The target was a coat protein from Leviviricetes.

Target sequence: MLADPQSVTVNSIAISLPTTTRAVDRSVYTSSDGNSKLSLQHTYAKRIRRVVRWDFRKLAANQFDTTLNQYYSLATYLVFDLPVAGFTAAEVKLQSDGFLAYLAASSYAKITNLLGGET

Starting minibinder sequence: SEDLKDVDFNDPDDIDKALQKLMDKAKKSGNPQDQIPALQSSGKGPNSPRIMILQGGKYADEFMEAYMKSN

All structures and binding outcomes described here were computed, and none rests on an experimental measurement.

## Step 1: The second strand

Ile51→Leu + Leu54→Asp was predicted to impair binding severely. In the starting binder, Ile51 lay against target Phe80, Gln95, Ser96 and Phe99, while Leu54 packed against target Tyr77 and paired with its backbone. The variant could not be placed reliably. A charge replacing that hydrophobic contact seemed the likelier cause, though neither change was tested alone.

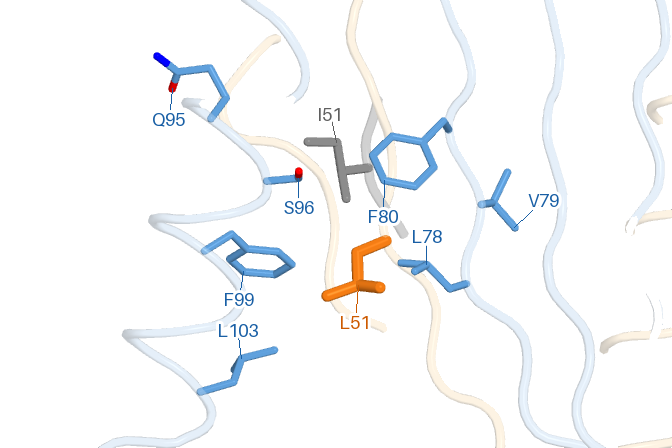
Ile51→Leu overlaid on the parent's pose near target Phe80 and Phe99, with the old side chain gray, the new one orange and target residues blue. The close-ups each come from a single predicted structure, whose polar contacts are dashed; a bond that most other predictions lack is treated as absent in the text.

## Step 2: Two amide side chains

Gln55→Ser + Asn71→Leu impaired predicted binding. Serine preserved the strand's hydrogen bond to target Thr76 and added one to the Ala75 backbone, but no longer reached Leu74. At the binder's terminus, leucine still packed, yet lost asparagine's hydrogen bonds to target Thr43 and the Lys46 and Arg47 backbones. Either loss could have mattered.

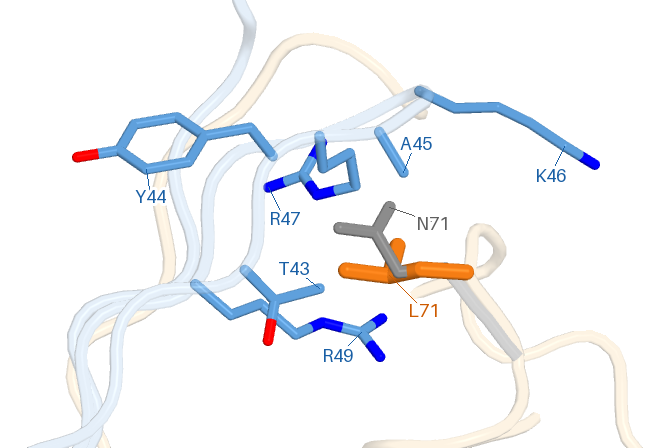
Asn71→Leu beside target Thr43, Ala45 and Arg49.

## Step 3: Smaller strand residues

With Arg50→Ala + Met52→Gly, modelled binding was greatly impaired. The original residues had paired with the backbones of target Asp81 and Val79, respectively, but now no credible complex emerged. Glycine probably both removed the packing against Val79 and loosened the binder's strand.

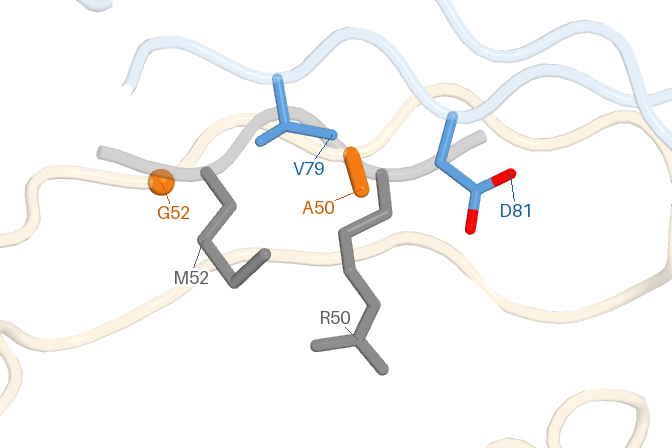
Arg50→Ala + Met52→Gly overlaid on the parent's pose beside target Val79 and Asp81.

## Step 4: Around target Asp81

Arg50→Ser + Tyr67→Leu was predicted to improve binding, and the variant became the parent sequence, the base for further changes. Serine maintained backbone pairing with target Asp81. In the binder's second helix, leucine kept tyrosine's contacts with target Arg49 but gave up Val79 and Asp81.

Elsewhere, binder Asn10, Ser41 and Met52 gained packing against target Arg47, Phe99 and Asp81, respectively. The smaller side chains may have let their neighbours settle closer.

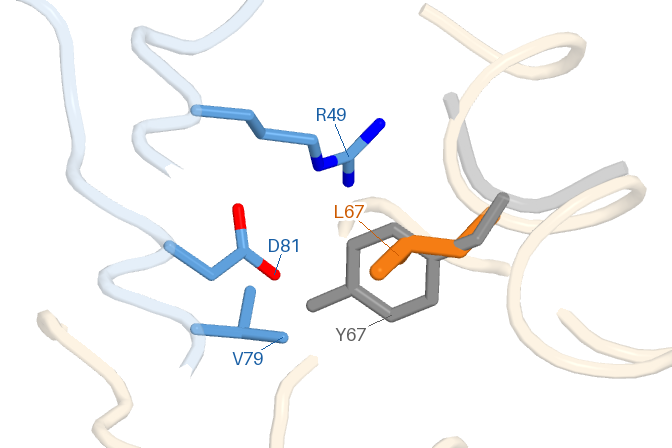
Tyr67→Leu near target Arg49, Val79 and Asp81.

## Step 5: Entering the second strand

Pro49→Leu + Ile51→Ala was expected to impair binding. The loop leucine kept target Phe87 and exchanged Pro83 for Leu82 and Gln95. Alanine still touched target Phe80 and Phe99 but fell short of Gln95 and Ser96, suggesting an underfilled space between the target's strand and helix.

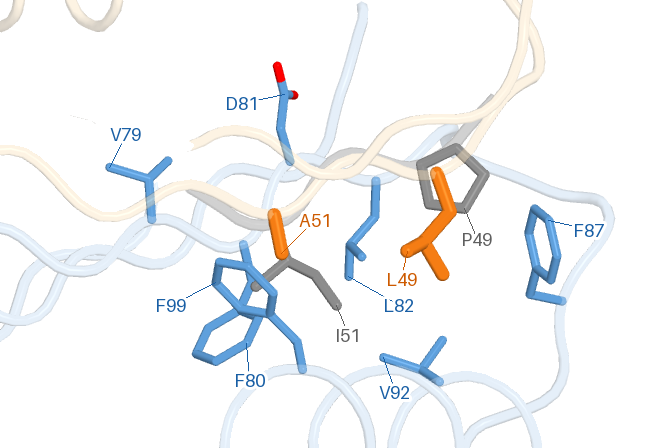
Pro49→Leu + Ile51→Ala among target Phe80, Leu82, Phe87 and Phe99.

## Step 6: The first strand and following loop

Leu39→Asn + Ser48→Tyr sharply impaired computed binding and left the binder's position uncertain. Binder Leu39 had rested on target Leu103 and Leu114, a greasy surface presumably ill suited to an amide. Tyrosine might also have disturbed the loop, where serine had made a backbone hydrogen bond to target Arg47.

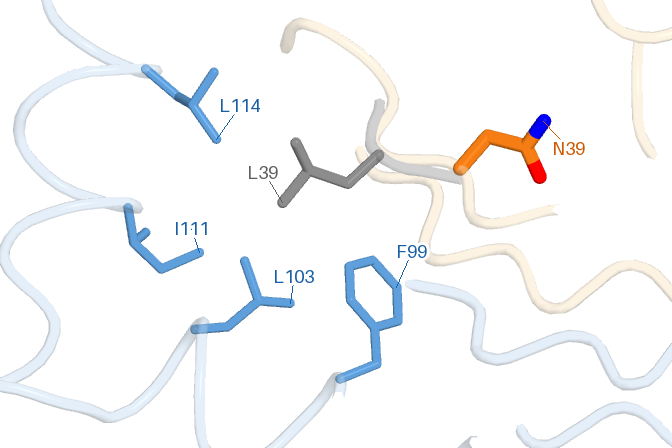
Leu39→Asn facing target Phe99, Leu103 and Leu114.

## Step 7: Near target Phe99

Ser41→Val + Ile53→Leu improved predicted binding, and both changes were retained. Valine, like serine, touched target Phe99 from the first strand, and its nonpolar surface plausibly suited the ring better. Leucine traded isoleucine's packing against target Leu78 for glancing contacts with Thr76, Tyr77, Leu103 and Ile111, which offered no obvious explanation for the gain.

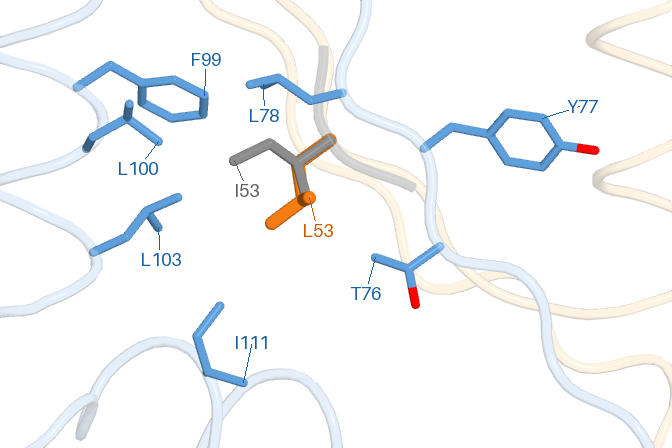
Ile53→Leu near target Leu78, Leu103 and Ile111.

## Step 8: Exchanging polar and nonpolar

Gln55→Leu + Leu67→Asp was predicted to impair binding greatly. The new leucine met target Ile111 and Leu115, abandoning Leu74 and the hydrogen bond to Thr76. Aspartate formed a salt bridge with target Arg49 in place of packing and a backbone hydrogen bond, while binder Asp61 lost its bridge to target Arg53. The new charge pair apparently could not repay these losses.

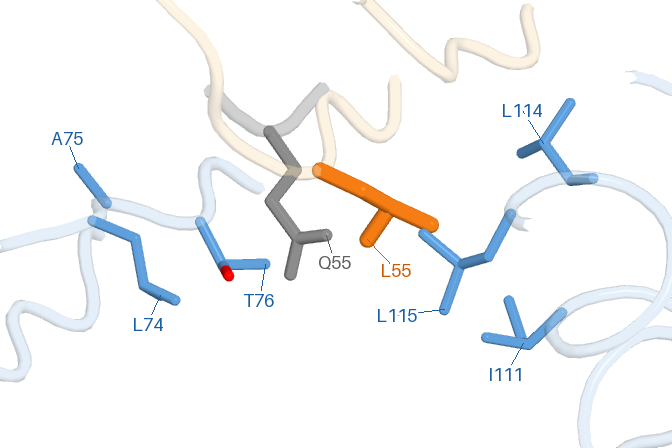
Gln55→Leu among target Leu74, Thr76, Ile111 and Leu115.

## Step 9: Both binder helices

Ile15→Tyr + Ser70→Asn left predicted binding essentially unchanged, so the parent sequence stayed. Tyrosine packed and hydrogen-bonded with target Asp81, which isoleucine had only grazed. Asparagine made a backbone hydrogen bond to target Arg49 but lacked serine's link to Lys46. Gains and losses may have cancelled.

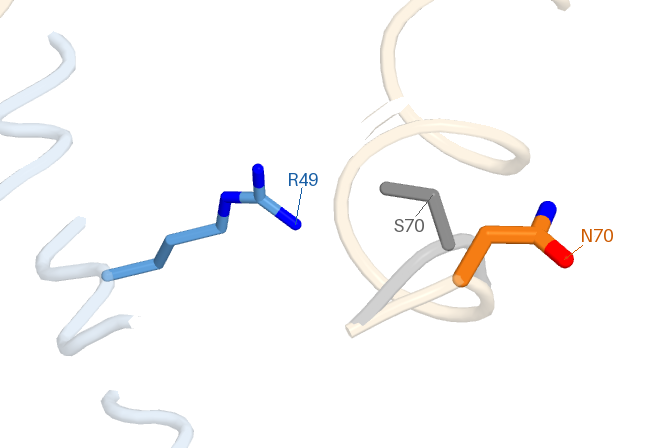
Ser70→Asn beside target Arg49.

## Step 10: Positions 39 and 57

Leu39→Met + Gly57→Val was predicted to improve binding and was carried forward. The longer, flexible methionine kept target Phe99 and Leu114 while also reaching Leu103 and Lys110. Valine brushed target Ser73 and Leu74 from a loop where glycine had made no lasting contact. Broader nonpolar coverage at either site could explain the gain.

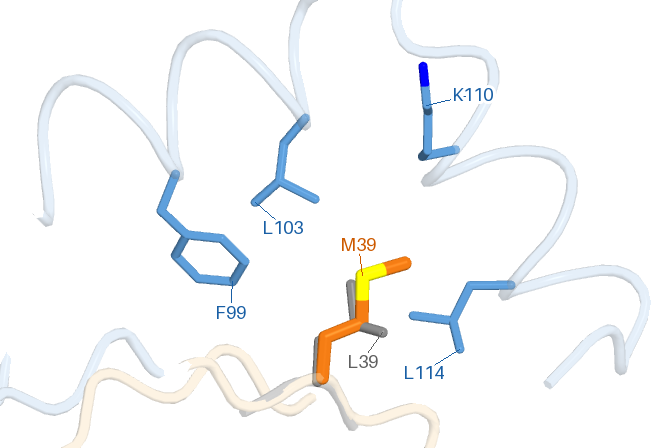
Leu39→Met against target Phe99, Leu103, Lys110 and Leu114.

## Step 11: Along and beyond the second strand

Met52→Val + Val57→His strongly impaired modelled binding. Valine preserved the backbone pairing with target Val79 but lost methionine's packing against Val79 and Asp81. Histidine touched target Leu74 and hydrogen-bonded to the Ser73 backbone, so the shorter reach at binder position 52 seemed the more likely problem.

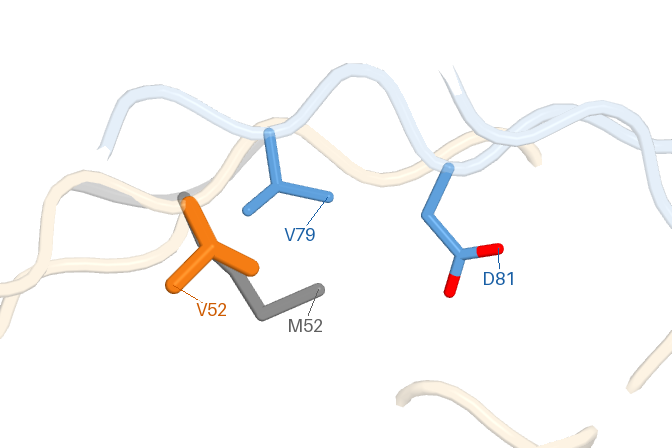
Met52→Val opposite target Val79 and Asp81.

## Step 12: Polar residues in both strands

For Pro37→Arg + Leu54→Gln, the prediction was severely impaired binding, with no dependable bound arrangement. Proline had contacted target Leu114 and Leu115, and leucine had covered Tyr77. Both replacements brought polar groups to largely hydrophobic surfaces, where shedding water was probably costly.

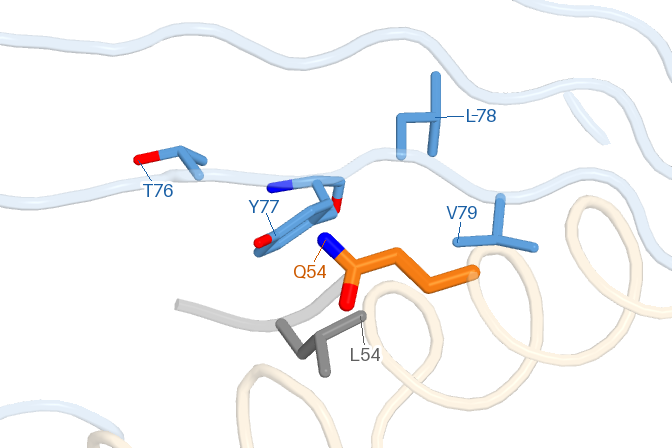
Leu54→Gln overlaid on the parent's pose near target Tyr77 and Val79.

## Step 13: Two methionines

Met52→Trp + Met64→Leu was expected to impair binding substantially. Tryptophan retained the contacts with target Val79 and Asp81, whereas the helix leucine kept Val51 and Tyr77 but lost Val79. Binder Leu53 and Gln55 also lost packing against target Phe99 and Leu74, respectively, perhaps because the altered shapes shifted the strand.

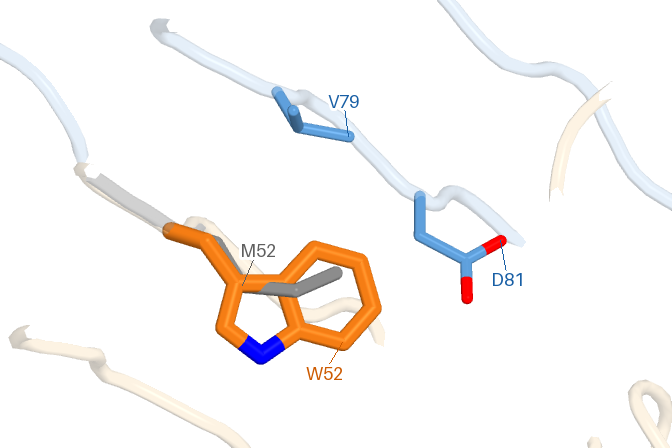
Met52→Trp beside target Val79 and Asp81.

## Step 14: Loop and helix end

Pro49→Lys + Ser70→Val greatly impaired computed binding, and no convincing complex formed. Proline had nestled against target Pro83 and Phe87, a nonpolar patch that may disfavor a flexible, charged residue. Serine had hydrogen-bonded to target Arg49, and valine had no hydroxyl to offer.

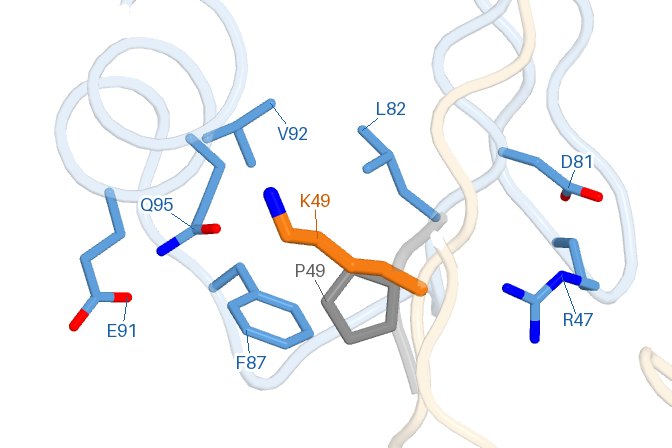
Pro49→Lys near target Leu82, Phe87 and Glu91.

## Step 15: Neighbours in the first strand

Ile36→Phe + Pro37→Thr improved modelled binding, and both entered the parent sequence. Neither residue at binder position 36 touched the target consistently, and threonine covered target Leu114 and Leu115 as proline had. Binder Asn47 gained a backbone hydrogen bond to target Arg47, but some packing disappeared elsewhere. The contacts did not clearly explain the gain, though threonine may have made a more regular strand.

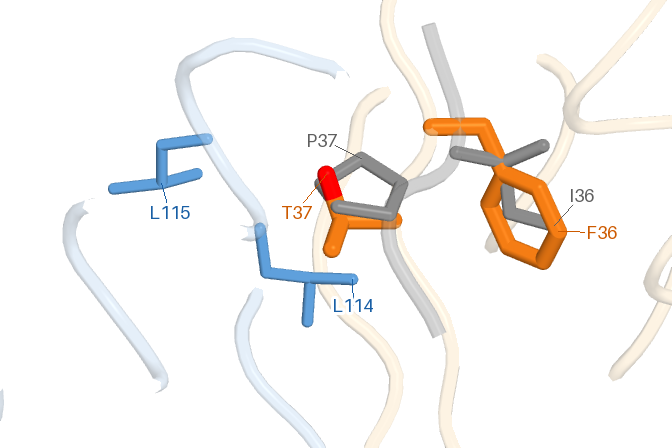
Ile36→Phe + Pro37→Thr with target Leu114 and Leu115.

## Step 16: One carbon longer

Val41→Leu + Asp61→Glu was predicted to impair binding severely. Valine had met target Phe99, while the helix aspartate had formed a salt bridge with target Arg53 and a hydrogen bond with Tyr77. The variant had no trustworthy placement despite its similar chemistry, suggesting that length or shape mattered at one or both sites.

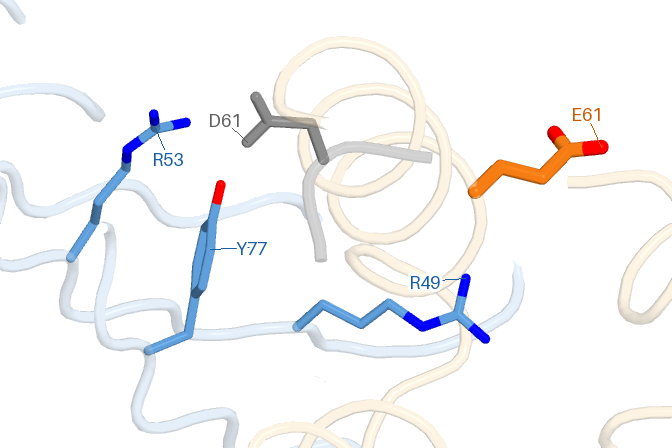
Asp61→Glu overlaid on the parent's pose near target Arg53 and Tyr77.

## Step 17: Positions 51 and 56

Ile51→Leu + Gly56→Asp strongly impaired predicted binding. Leucine touched the same target residues as isoleucine, and aspartate kept glycine's backbone pairing with target Ala75, so the contacts left the result unexplained. Altered branching or an awkwardly placed charge might have been responsible.

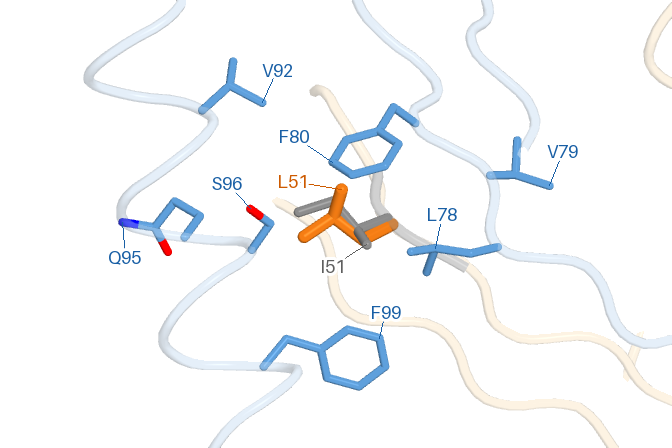
Ile51→Leu among target Phe80, Gln95, Ser96 and Phe99.

## Step 18: Along the second helix

Ala60→Leu + Ser70→Asp was expected to impair binding greatly, and the bound geometry was unresolved. Alanine had just grazed target Tyr77, and serine had hydrogen-bonded to Arg49. Aspartate could in principle pair with that arginine, so crowding by leucine or poor charge geometry remained only possible explanations.

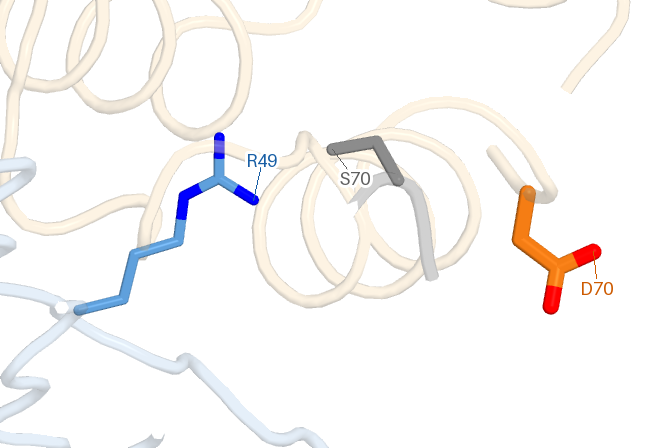
Ser70→Asp overlaid on the parent's pose beside target Arg49.

## The resulting design and the target's preferences

The best design came from step 15, with predicted binding far better than at the start. It carried Ile36→Phe + Pro37→Thr + Leu39→Met + Ser41→Val + Arg50→Ser + Ile53→Leu + Gly57→Val + Tyr67→Leu.

Final sequence: SEDLKDVDFNDPDDIDKALQKLMDKAKKSGNPQDQFTAMQVSGKGPNSPSIMLLQGVKYADEFMEALMKSN

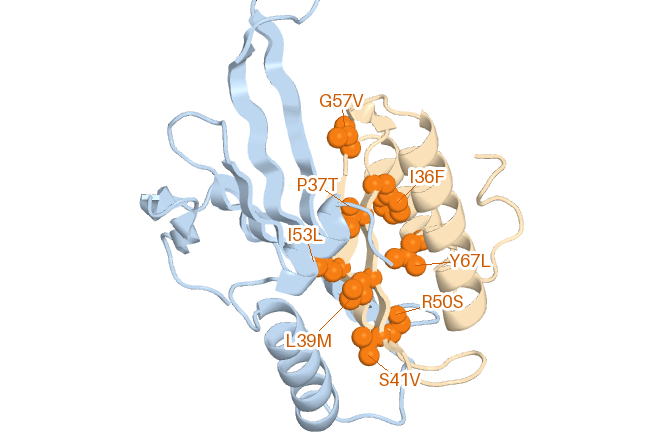
The whole final complex, with the target pale blue, the binder pale orange and side chains that differ from the start as orange spheres.

The predictions favored a binder strand whose positions 50, 52, 54 and 56 paired with the backbones of target Asp81, Val79, Tyr77 and Ala75. Serine sufficed at 50, alongside hydrophobic Ile51, Met52 and Leu54, hydrogen-bonding Gln55 and small Gly56. Binder Thr37, Met39 and Val41 covered the nonpolar face of the target's helices, and binder Pro49 fitted against target Pro83 and Phe87.

From the binder's second helix onward, they favored Asp61 opposite target Arg53, nonpolar Met64, Leu67 and Met68 over the target's sheet, and neutral, polar Ser70 and Asn71 near target Arg49.

Because the changes came in pairs, preferences at single positions remained inferences. Within that limit, the predictions argued against polar residues at binder positions 39 and 54, charges at 37, 49, 56, 67 and 70, and altered size or branching at 51, 52, 61 and 64.